The target is a TrfB transcriptional repressor protein domain-containing protein from a Gammaproteobacteria bacterium.

Target sequence: MNAMNNDQFDKLSELIDSDGGPGAQGARLVLVEGVRAKEAAEVVGVTFQSVYKSVRRFKKAFELAKAVHQ

Starting antibody Fv, with heavy (HC) and light (LC) chains each numbered sequentially: VH: DVQLKQSGSSLVQPSQSLSVTCTVSGFSLTSHLVHWVRQSPGKGLEWLGVIVSRGGTLYNAAFISRLSITKDNSKSQVFFKMNSLQARDTAIYYCARQTGGHPNTNGLDYWGQGTSVTVSS VL: DIQVTQTPSSLSASLGGKVTITCKTSQDLYKMVAWYQHKPGKGPRLLIHYASTLQPGIPSRFSGSGSGRDYSFSISNLEPEDIATYYCLQALLRRTFGGGTKLEIK

The two are predicted to dock like this:
């Protein structure tokens, strides 16, 4: 099961003022497409750490956004 | 000296399967990703999928139900299989290496010679 | 799916001239764009990746630019060997090639 859809990812990217760089696009593959972070890093050509950092940042934003709506 | 060599051209009957083997040299399948792309008269170039170093795959959504990419790292071979071919699948099929070792690597820098596939009507 | 619209579909230009090819997309690609040259009987040749980064060995008369949903590719000082079909590739989610641009030199 994917953590979010592409539109949700784009909204979160705007909310957190992401630069949209390759690390963020690796996070998109993980969170929207269900790709493993190490494999996503290979596909977009960045380090695993860059992808992992971005995944954590987007996941935190998503959980906080849900909490705000309660 | 990077090379990707593909198995030869084939004639396929409708609803049958296509298998293409891509044998690589000059790099390791554990260090670079291999993609599959086809070129058809009606659509030009069309991306089909990728196999990553750990053996996971990412497919074009239009092909996911009938496409299988696998590999054997020790033989330096990538295997492409597509089921249920129709006339519109007549194309030249390529394997290609993704650039590596740098941030923002999103290009396919070395390509196989192509495998011409004709689906008879 | 990310839609990629490449224009024009064909081009005719003079030796020594300049041409520009455009790819528009249905969403921001964050510069995850590559450009390819494809000649009959050969595999495609990577010219530019990450929207504007020229591949080693590619002449500087090839260039790329753009951001967001709008990307451009140009060839200046056209030479006879530039007769080919050119494609953009979005590499954000999966991969999608543009429809191609057939370049002729008159």
């Amino acid at each position: 099961m994917n953590a979010m859809n592409n539109d949700q990812f784009d909204k979160l990217s705007e909310l957190i003022d992401s630069d949209g760089g390759p690390g963020a696009q690796g996070a998109r593959l993980v969170l929207v497409e269900g790709v493993r972070a190490k494999e996503a890093a290979e596909v977009v050509g960045v380090t695993f750490q860059s992808v992992y950092k971005s995944v954590r940042r987007f996941k935190k934003a998503f959980e906080l956004a849900k909490a705000v709506h309660q | 000296d990077v090379q990707l060599k593909q198995s030869g051209s084939s004639l396929v009957q409708p609803s049958q399967s296509l298998s293409v083997t891509c044998t690589v040299s000059g790099f390791s399948l554990t260090s670079h990703l291999v993609h599959w792309v086809r070129q058809s008269p009606g659509k030009g170039l069309e991306w089909l999928g990728v196999i990553v170093s750990r053996g996971g795959t990412l497919y074009n959504a239009a092909f996911i139900s009938r496409l299988s990419i696998t590999k054997d790292n020790s033989k330096s071979q990538v295997f492409f299989k597509m089921n249920s071919l129709q006339a519109r699948d007549t194309a030249i099929y390529y394997c290609a290496r993704q650039t590596g070792g740098h941030p923002n690597t999103n290009g396919l820098d070395y390509w196989g010679q192509g495998t011409s596939v004709t689906v008879s009507s | 799916d990310i839609q990629v619209t490449q224009t024009p579909s064909s081009l005719s230009a003079s030796l020594g001239g300049k041409v520009t090819i455009t790819c528009k997309t249905s969403q921001d690609l964050y510069k995850m764009v590559a450009w390819y040259q494809h000649k009959p009987g050969k595999g495609p040749r990577l010219l530019i990746h990450y929207a504007s980064t020229l591949q080693p060995g590619i002449p500087s008369r090839f260039s790329g630019s753009g951001s967001g949903r709008d990307y451009s590719f140009s060839i200046s000082n056209l030479e006879p060997e530039d007769i080919a079909t050119y494609y953009c590739l979005q590499a954000l989610l999966r991969r999608t090639f543009g429809g191609g641009t057939k370049l002729e030199i008159k």

All structures and outcomes here are computed predictions, untested by experiment.

## HC 53 and 105, LC 92 and 94

The first variant changes HC serine 53 to valine, HC threonine 105 to leucine, LC leucine 92 to glycine and LC arginine 94 to serine. On the target, Ser53 hydrogen-bonds to Glu42, Thr105 grazes Val43 to Gly45, Leu92 packs against Gln25 and Arg28, and Arg94 salt-bridges Glu33. Should we expect enhanced or reduced affinity?

Prediction: Reduced, so the starting design remains our baseline. No reliable binding arrangement emerges. Removing a hydroxyl, a packing side chain and a charge together may cost too much.

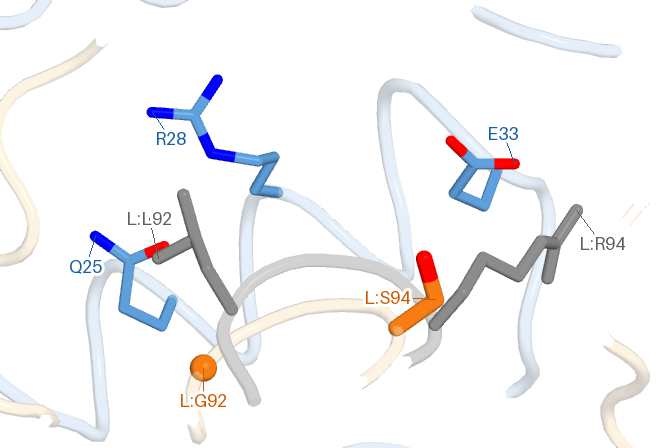
LC leucine 92 to glycine and arginine 94 to serine near target Gln25, Arg28 and Glu33, with old side chains gray, new ones orange and target residues blue. Here and below, any dashes link polar atoms that lie close in one sampled model; the text follows the consensus of the predictions, so the two can differ.

## LC 92

LC Leu92 rests against target Gln25 and Arg28. How does changing leucine 92 to tyrosine affect affinity?

Prediction: It probably stays unchanged, and we keep leucine. Tyrosine retains the packing and hydrogen-bonds to both residues, perhaps only replacing bonds to water.

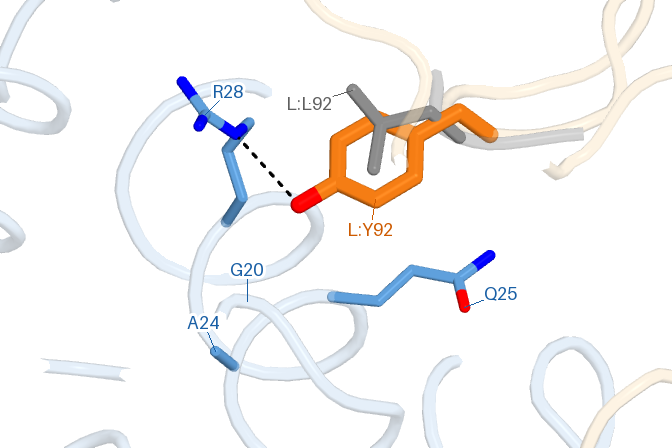
LC leucine 92 to tyrosine, with target Gly20, Ala24, Gln25 and Arg28.

## HC 98

HC Gln98 hydrogen-bonds to the target backbone at Glu42 and Val43. Does glutamine 98 to lysine make a poorer binder than the baseline?

Prediction: No, an equivalent one, and glutamine stays. Lysine loses those bonds, but the antibody shifts, and new packing on target Pro22 and Glu39 may compensate.

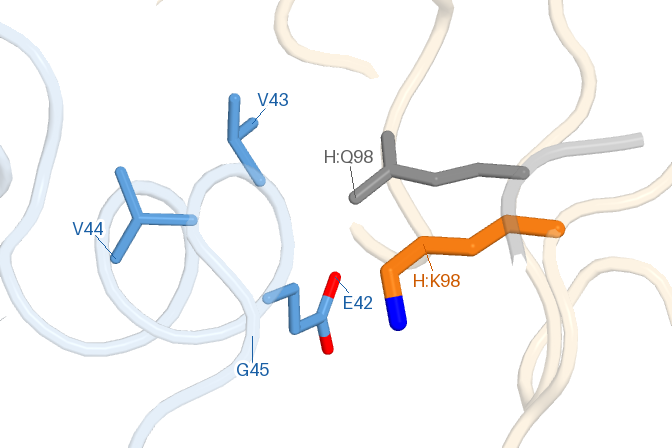
HC glutamine 98 to lysine, with target Glu42 through Gly45.

## HC 53, 58 and 104, LC 92

Now take HC serine 53 to aspartate, HC leucine 58 to proline, HC asparagine 104 to serine and LC leucine 92 to valine. In order, the old residues bond to target Glu42, brush Leu29 and Val35, bond backbone to backbone with Gly45, and pack on Gln25 and Arg28. Is complex formation favored or disfavored?

Prediction: Neither, and the baseline stands. The antibody repositions, with Pro58 on target Leu29 and Val92 on Pro22. Asp53 bonds to target Glu39 through its backbone but brings like charges together, and the Gly45 bond disappears. Gains and losses plausibly cancel.

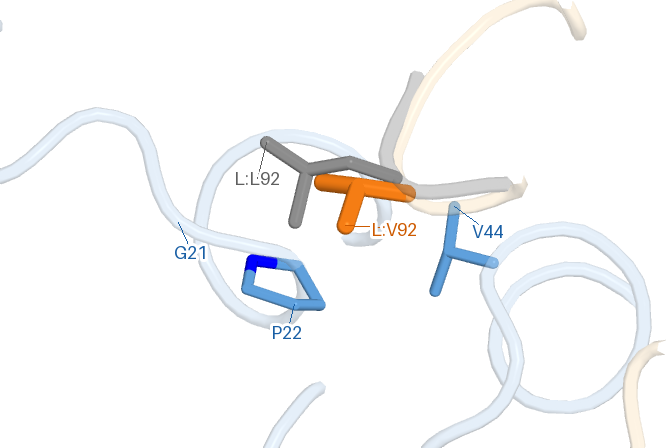
LC leucine 92 to valine, with the old binder laid onto the new pose near target Gly21, Pro22 and Val44.

## HC 54

HC Arg54 lies near target Lys38. With arginine 54 to glycine, would the antibody lose grip?

Prediction: No, its grip would tighten, and this becomes the baseline. The Gly54 backbone hydrogen-bonds to target Glu39, and a shift brings LC Tyr30 and Leu92 onto target Pro22. Relieving the repulsion between two positive charges probably helps.

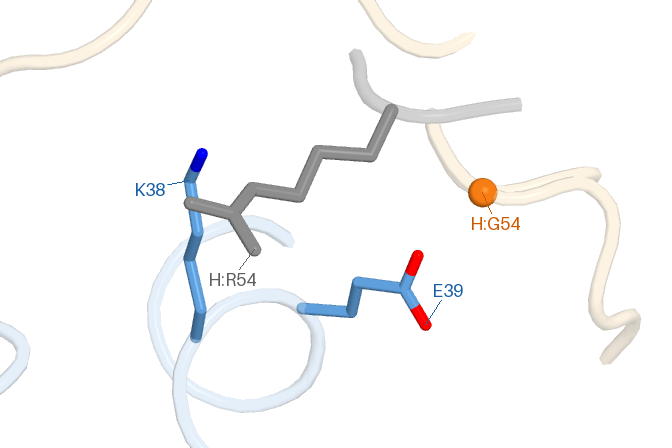
HC arginine 54 to glycine, with target Lys38 and Glu39.

## HC 52 and 104, LC 30 and 93

Consider HC valine 52 to proline, HC asparagine 104 to glycine, LC tyrosine 30 to phenylalanine and LC leucine 93 to asparagine. On the target, Val52 packs against Glu39, Asn104 bonds to Gly45, Tyr30 bonds to Asp19 and covers Gly20 to Pro22, and Leu93 skims Gln25 and Arg28. Do these strengthen or weaken the complex?

Prediction: They strengthen it, and all four carry forward. Pro52 and Gly104 preserve the old contacts, Phe30 covers target Asp19 to Pro22, and Asn93 hydrogen-bonds to Gln25. HC Ser53, Gly55 and Asn106 gain bonds to target Glu42, Glu39 and Val44, respectively. That richer network may explain the gain, though we cannot credit any one replacement.

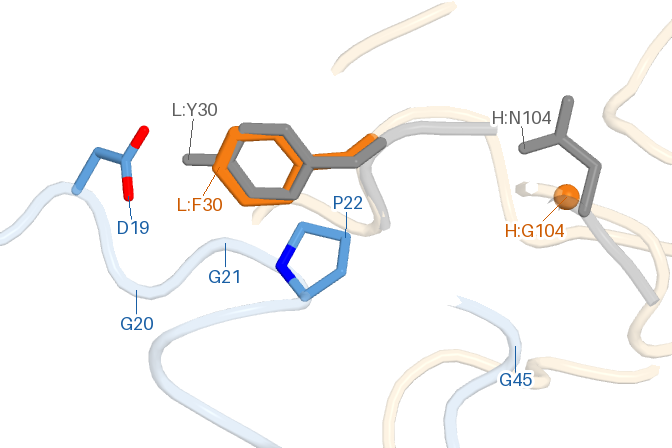
LC tyrosine 30 to phenylalanine and HC asparagine 104 to glycine, with target Asp19 through Pro22 and Gly45.

## HC 53 and 104, LC 92 and 95

Next come HC serine 53 to alanine, HC glycine 104 to glutamine, LC leucine 92 to asparagine and LC arginine 95 to aspartate. Ser53, Gly104 and Arg95 bond to target Glu42, Gly45 and Val43, respectively, while Leu92 packs on Pro22 and Gln25. Do we expect enhanced or reduced affinity?

Prediction: Greatly reduced, so none is kept. The antibody finds no dependable placement. Alanine and aspartate cannot donate the old side-chain hydrogen bonds, which may contribute.

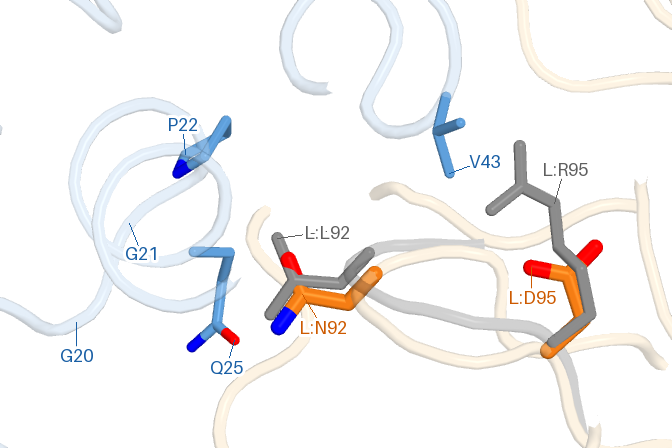
LC leucine 92 to asparagine and arginine 95 to aspartate, laid onto the earlier pose near target Gly20 through Pro22, Gln25 and Val43.

## HC 56

HC Gly56 hardly reaches target Glu39. What does glycine 56 to alanine do to affinity?

Prediction: Probably nothing, and glycine stays. Contact remains marginal, so the methyl group seems tolerated but idle.

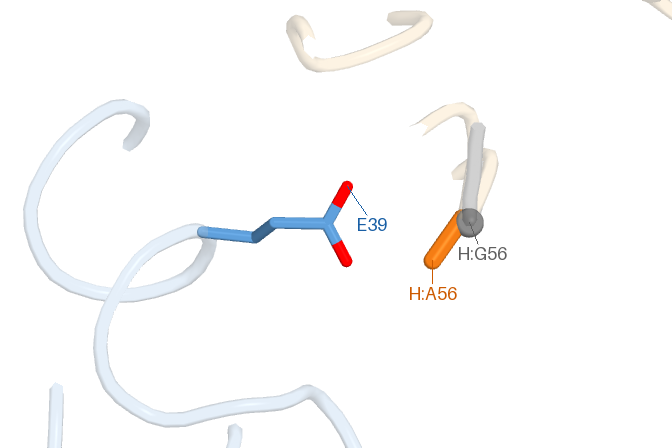
HC glycine 56 to alanine, with target Glu39.

## HC 58

HC Leu58 packs against target Leu29. Is the leucine 58 to tyrosine variant a poorer binder than the baseline?

Prediction: Yes, poorer, and we set it aside. The ring touches target Leu29 and Val43, but HC Gly55 loses its bond to Glu39. The extra bulk may disturb the neighboring loop.

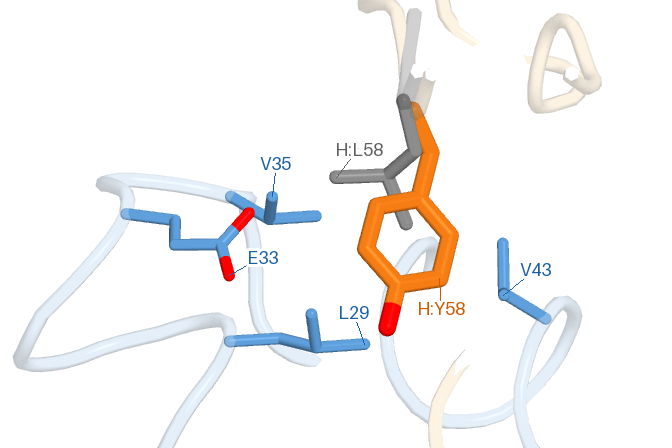
HC leucine 58 to tyrosine, with target Leu29, Glu33, Val35 and Val43.

## LC 32

LC Met32 sits against target Pro22. Does methionine 32 to arginine favor or disfavor complex formation?

Prediction: It favors it, giving a new baseline. Arginine keeps that contact, and LC Asn93 gains packing on target Val44. Positive charge might suit this largely acidic site, but no new salt bridge appears to explain the gain.

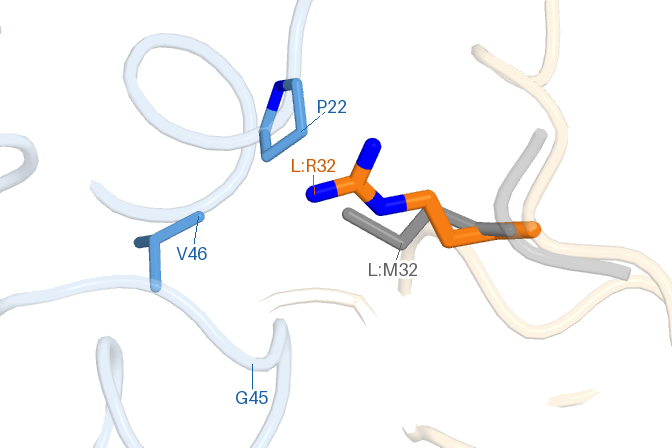
LC methionine 32 to arginine, with target Pro22, Gly45 and Val46.

## HC 55, LC 92

The HC Gly55 backbone bonds to target Glu39, and LC Leu92 packs on target Pro22 and Gln25. Would glycine 55 to aspartate with leucine 92 to histidine loosen the grip?

Prediction: Yes, greatly, and neither is kept. Asp55 retains its bond and His92 adds one to target Gly20, but LC Asn93 loses packing on Leu29 and Val44. That loss, or an acid placed near target Glu39, could be responsible.

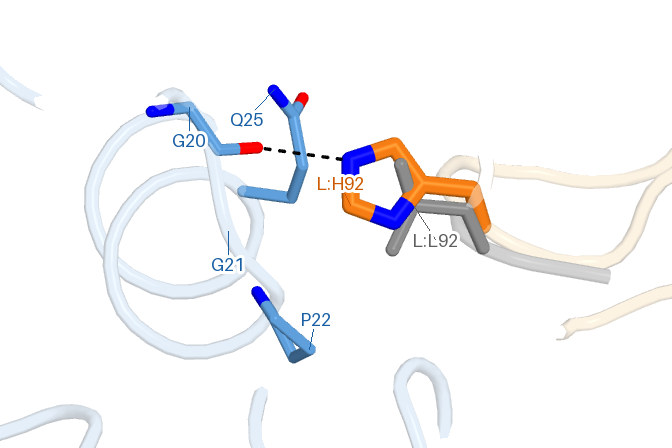
LC leucine 92 to histidine, with target Gly20 through Pro22 and Gln25.

## HC 101, LC 94

HC Gly101 has no lasting target contact, while LC Arg94 salt-bridges target Glu33. Do glycine 101 to proline and arginine 94 to tyrosine strengthen or weaken the complex?

Prediction: They strengthen it, and both join the baseline. Tyr94 hydrogen-bonds to target Glu33 and packs against it and Leu29. HC Leu58 also reaches Glu33, and LC Asn93 bonds to the Gln25 backbone. Pro101 still makes no steady contact but might stiffen its loop; this variant cannot separate the two effects.

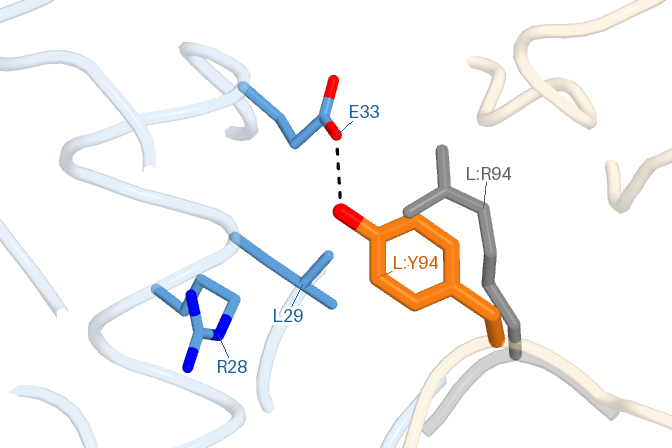
LC arginine 94 to tyrosine, with target Arg28, Leu29 and Glu33.

## HC 33

HC Leu33 packs against target Glu42 and Val43. Is leucine 33 to phenylalanine expected to enhance or reduce affinity?

Prediction: To reduce it sharply, so leucine stays. Phenylalanine keeps both contacts and adds target Glu39. The contacts do not explain the drop, though the ring may crowd this spot.

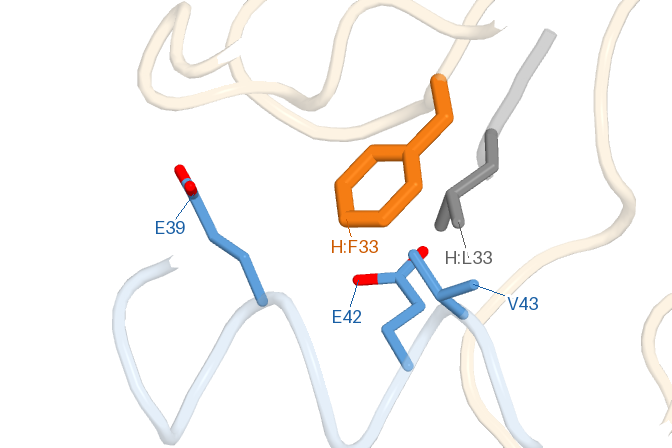
HC leucine 33 to phenylalanine, with target Glu39, Glu42 and Val43.

## LC 92 again

LC Leu92 touches target Pro22 and Gln25. How does leucine 92 to proline change affinity?

Prediction: It probably lowers it greatly, and the baseline holds. Proline loses target Pro22, and LC Asn93 loses Val44. Its constrained backbone may distort the loop.

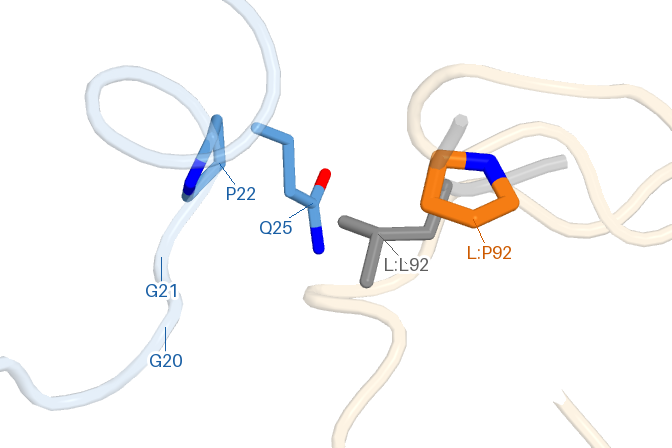
LC leucine 92 to proline, with target Gly20 through Pro22 and Gln25.

## HC 50 and 104

HC Val50 grazes target Val43, and HC Gly104 bonds backbone to backbone with target Gly45. Does valine 50 to isoleucine with glycine 104 to serine give a poorer binder?

Prediction: Yes, far poorer, and both are dropped. Ile50 gains nothing, Ser104 loses steady contact, and HC Ser53 and Gly55 lose backbone bonds to target Glu42 and Glu39. Two loops seem to be unseated, though serine 104 appeared earlier in a neutral variant and may not be the sole cause.

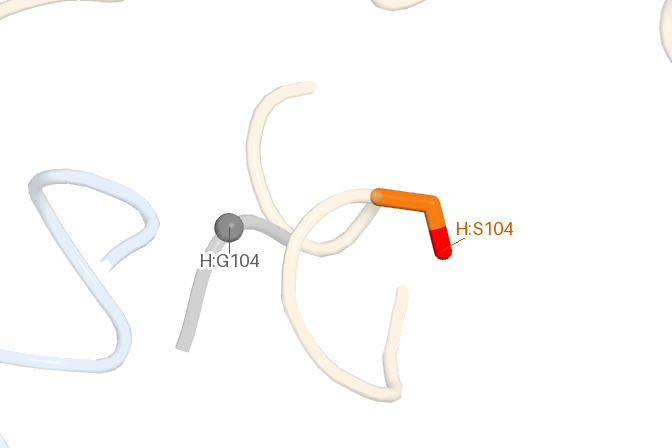
HC glycine 104 to serine, with the old binder laid onto the new pose and no target residue close enough to draw.

## LC 30

LC Phe30 covers target Asp19 through Pro22. Is complex formation favored or disfavored by phenylalanine 30 to leucine?

Prediction: Disfavored, so phenylalanine stays. Leucine reaches only target Gly21 and Pro22, and LC Leu92 slips off Pro22. A flat ring probably covers this glycine-rich stretch better.

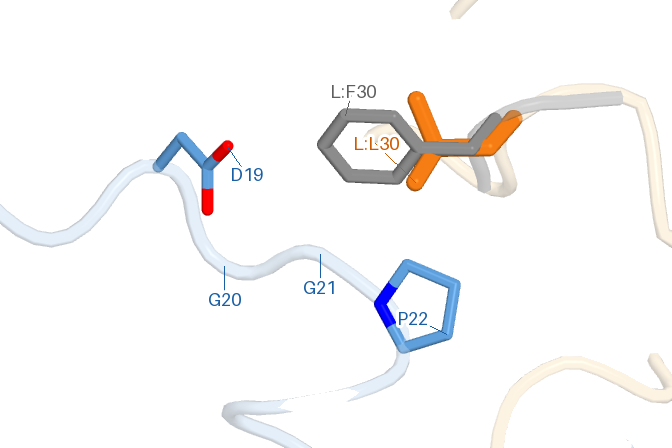
LC phenylalanine 30 to leucine, with target Asp19 through Pro22.

## HC 56, 58 and 104, LC 30

Take HC glycine 56 to leucine, HC leucine 58 to phenylalanine, HC glycine 104 to phenylalanine and LC phenylalanine 30 to tryptophan. On the target, Gly56 now bonds to Glu39, Leu58 packs on Leu29 and Glu33, Gly104 bonds to Gly45, and Phe30 covers Asp19 to Pro22. Would this variant lose grip?

Prediction: Yes, its grip would loosen, and the baseline stands. Leu56 and Phe58 add packing around target Val35, Phe104 keeps its bond, and Trp30 loses target Gly20. HC 53, 55 and 56 all lose backbone bonds, suggesting that the combined bulk displaces their loop.

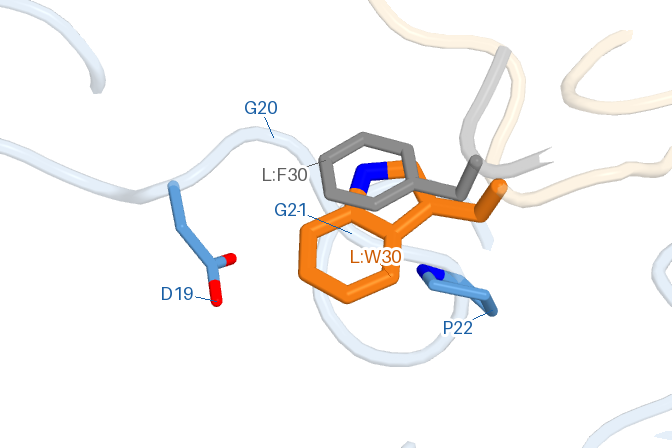
LC phenylalanine 30 to tryptophan, with target Asp19 through Pro22.

## HC 103, LC 94

HC Pro103 skims target Gly45 to Thr47, while LC Tyr94 packs on target Leu29 and Glu33 and bonds to the latter. Do proline 103 to lysine and tyrosine 94 to arginine strengthen or weaken the complex?

Prediction: They weaken it, and neither is kept. Lys103 only brushes target Gly45. The salt bridge returns, but the ring's packing goes, along with the contacts HC Leu58 and LC Asn93 gained when tyrosine arrived. This supports tyrosine at 94, although Lys103 may share the blame.

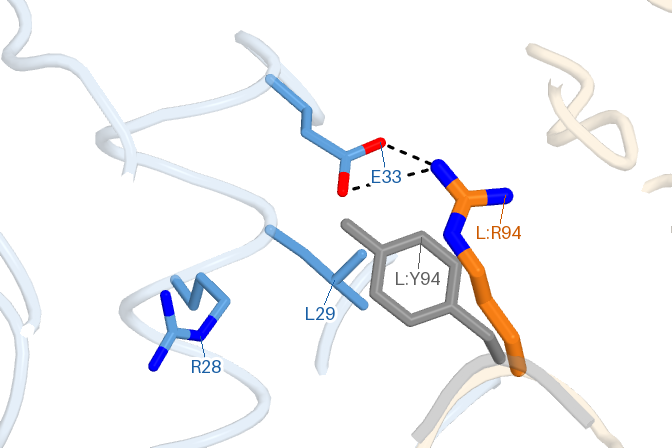
LC tyrosine 94 to arginine, with target Arg28, Leu29 and Glu33.

## What the target wants

The best design carries HC Pro52, Gly54, Pro101 and Gly104 with LC Phe30, Arg32, Asn93 and Tyr94. It is predicted to bind far better than the start, through a confidently modelled interface.

Its sequence: VH: DVQLKQSGSSLVQPSQSLSVTCTVSGFSLTSHLVHWVRQSPGKGLEWLGVIPSGGGTLYNAAFISRLSITKDNSKSQVFFKMNSLQARDTAIYYCARQTGPHPGTNGLDYWGQGTSVTVSS VL: DIQVTQTPSSLSASLGGKVTITCKTSQDLFKRVAWYQHKPGKGPRLLIHYASTLQPGIPSRFSGSGSGRDYSFSISNLEPEDIATYYCLQALNYRTFGGGTKLEIK

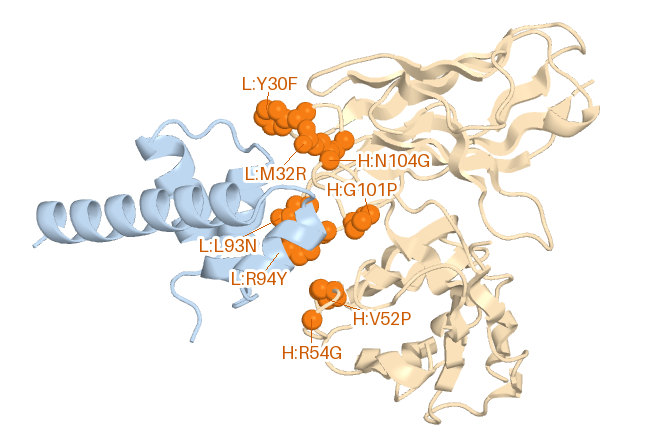
The whole final complex, with the target pale blue, the binder pale orange and side chains that differ from the start as orange spheres.

On the heavy chain, the predictions favor a compact loop, with the backbones of glycines 54 to 56 bonding to target Glu39 and Ser53 bonding to Glu42. Leucine suits HC 33, against target Glu42 and Val43, and HC 58, against Leu29 and Glu33. HC Gln98, Gly104 and Asn106, with LC Arg95, hydrogen-bond to the target backbone from Glu42 to Gly45.

On the light chain, they favor phenylalanine at 30 over target Asp19 to Pro22, arginine at 32 beside Pro22, and a packing side chain such as leucine at 92. Asparagine at 93 supplies hydrogen bonds to target Gln25, and tyrosine at 94 combines packing with a bond to Glu33.

The predictions argue against arginine at HC 54 near target Lys38, aromatic rings at HC 33 or 58, leucine at LC 30 and proline at LC 92. Extra packing is not expected to pay when it costs the backbone hydrogen bonds around target Glu39.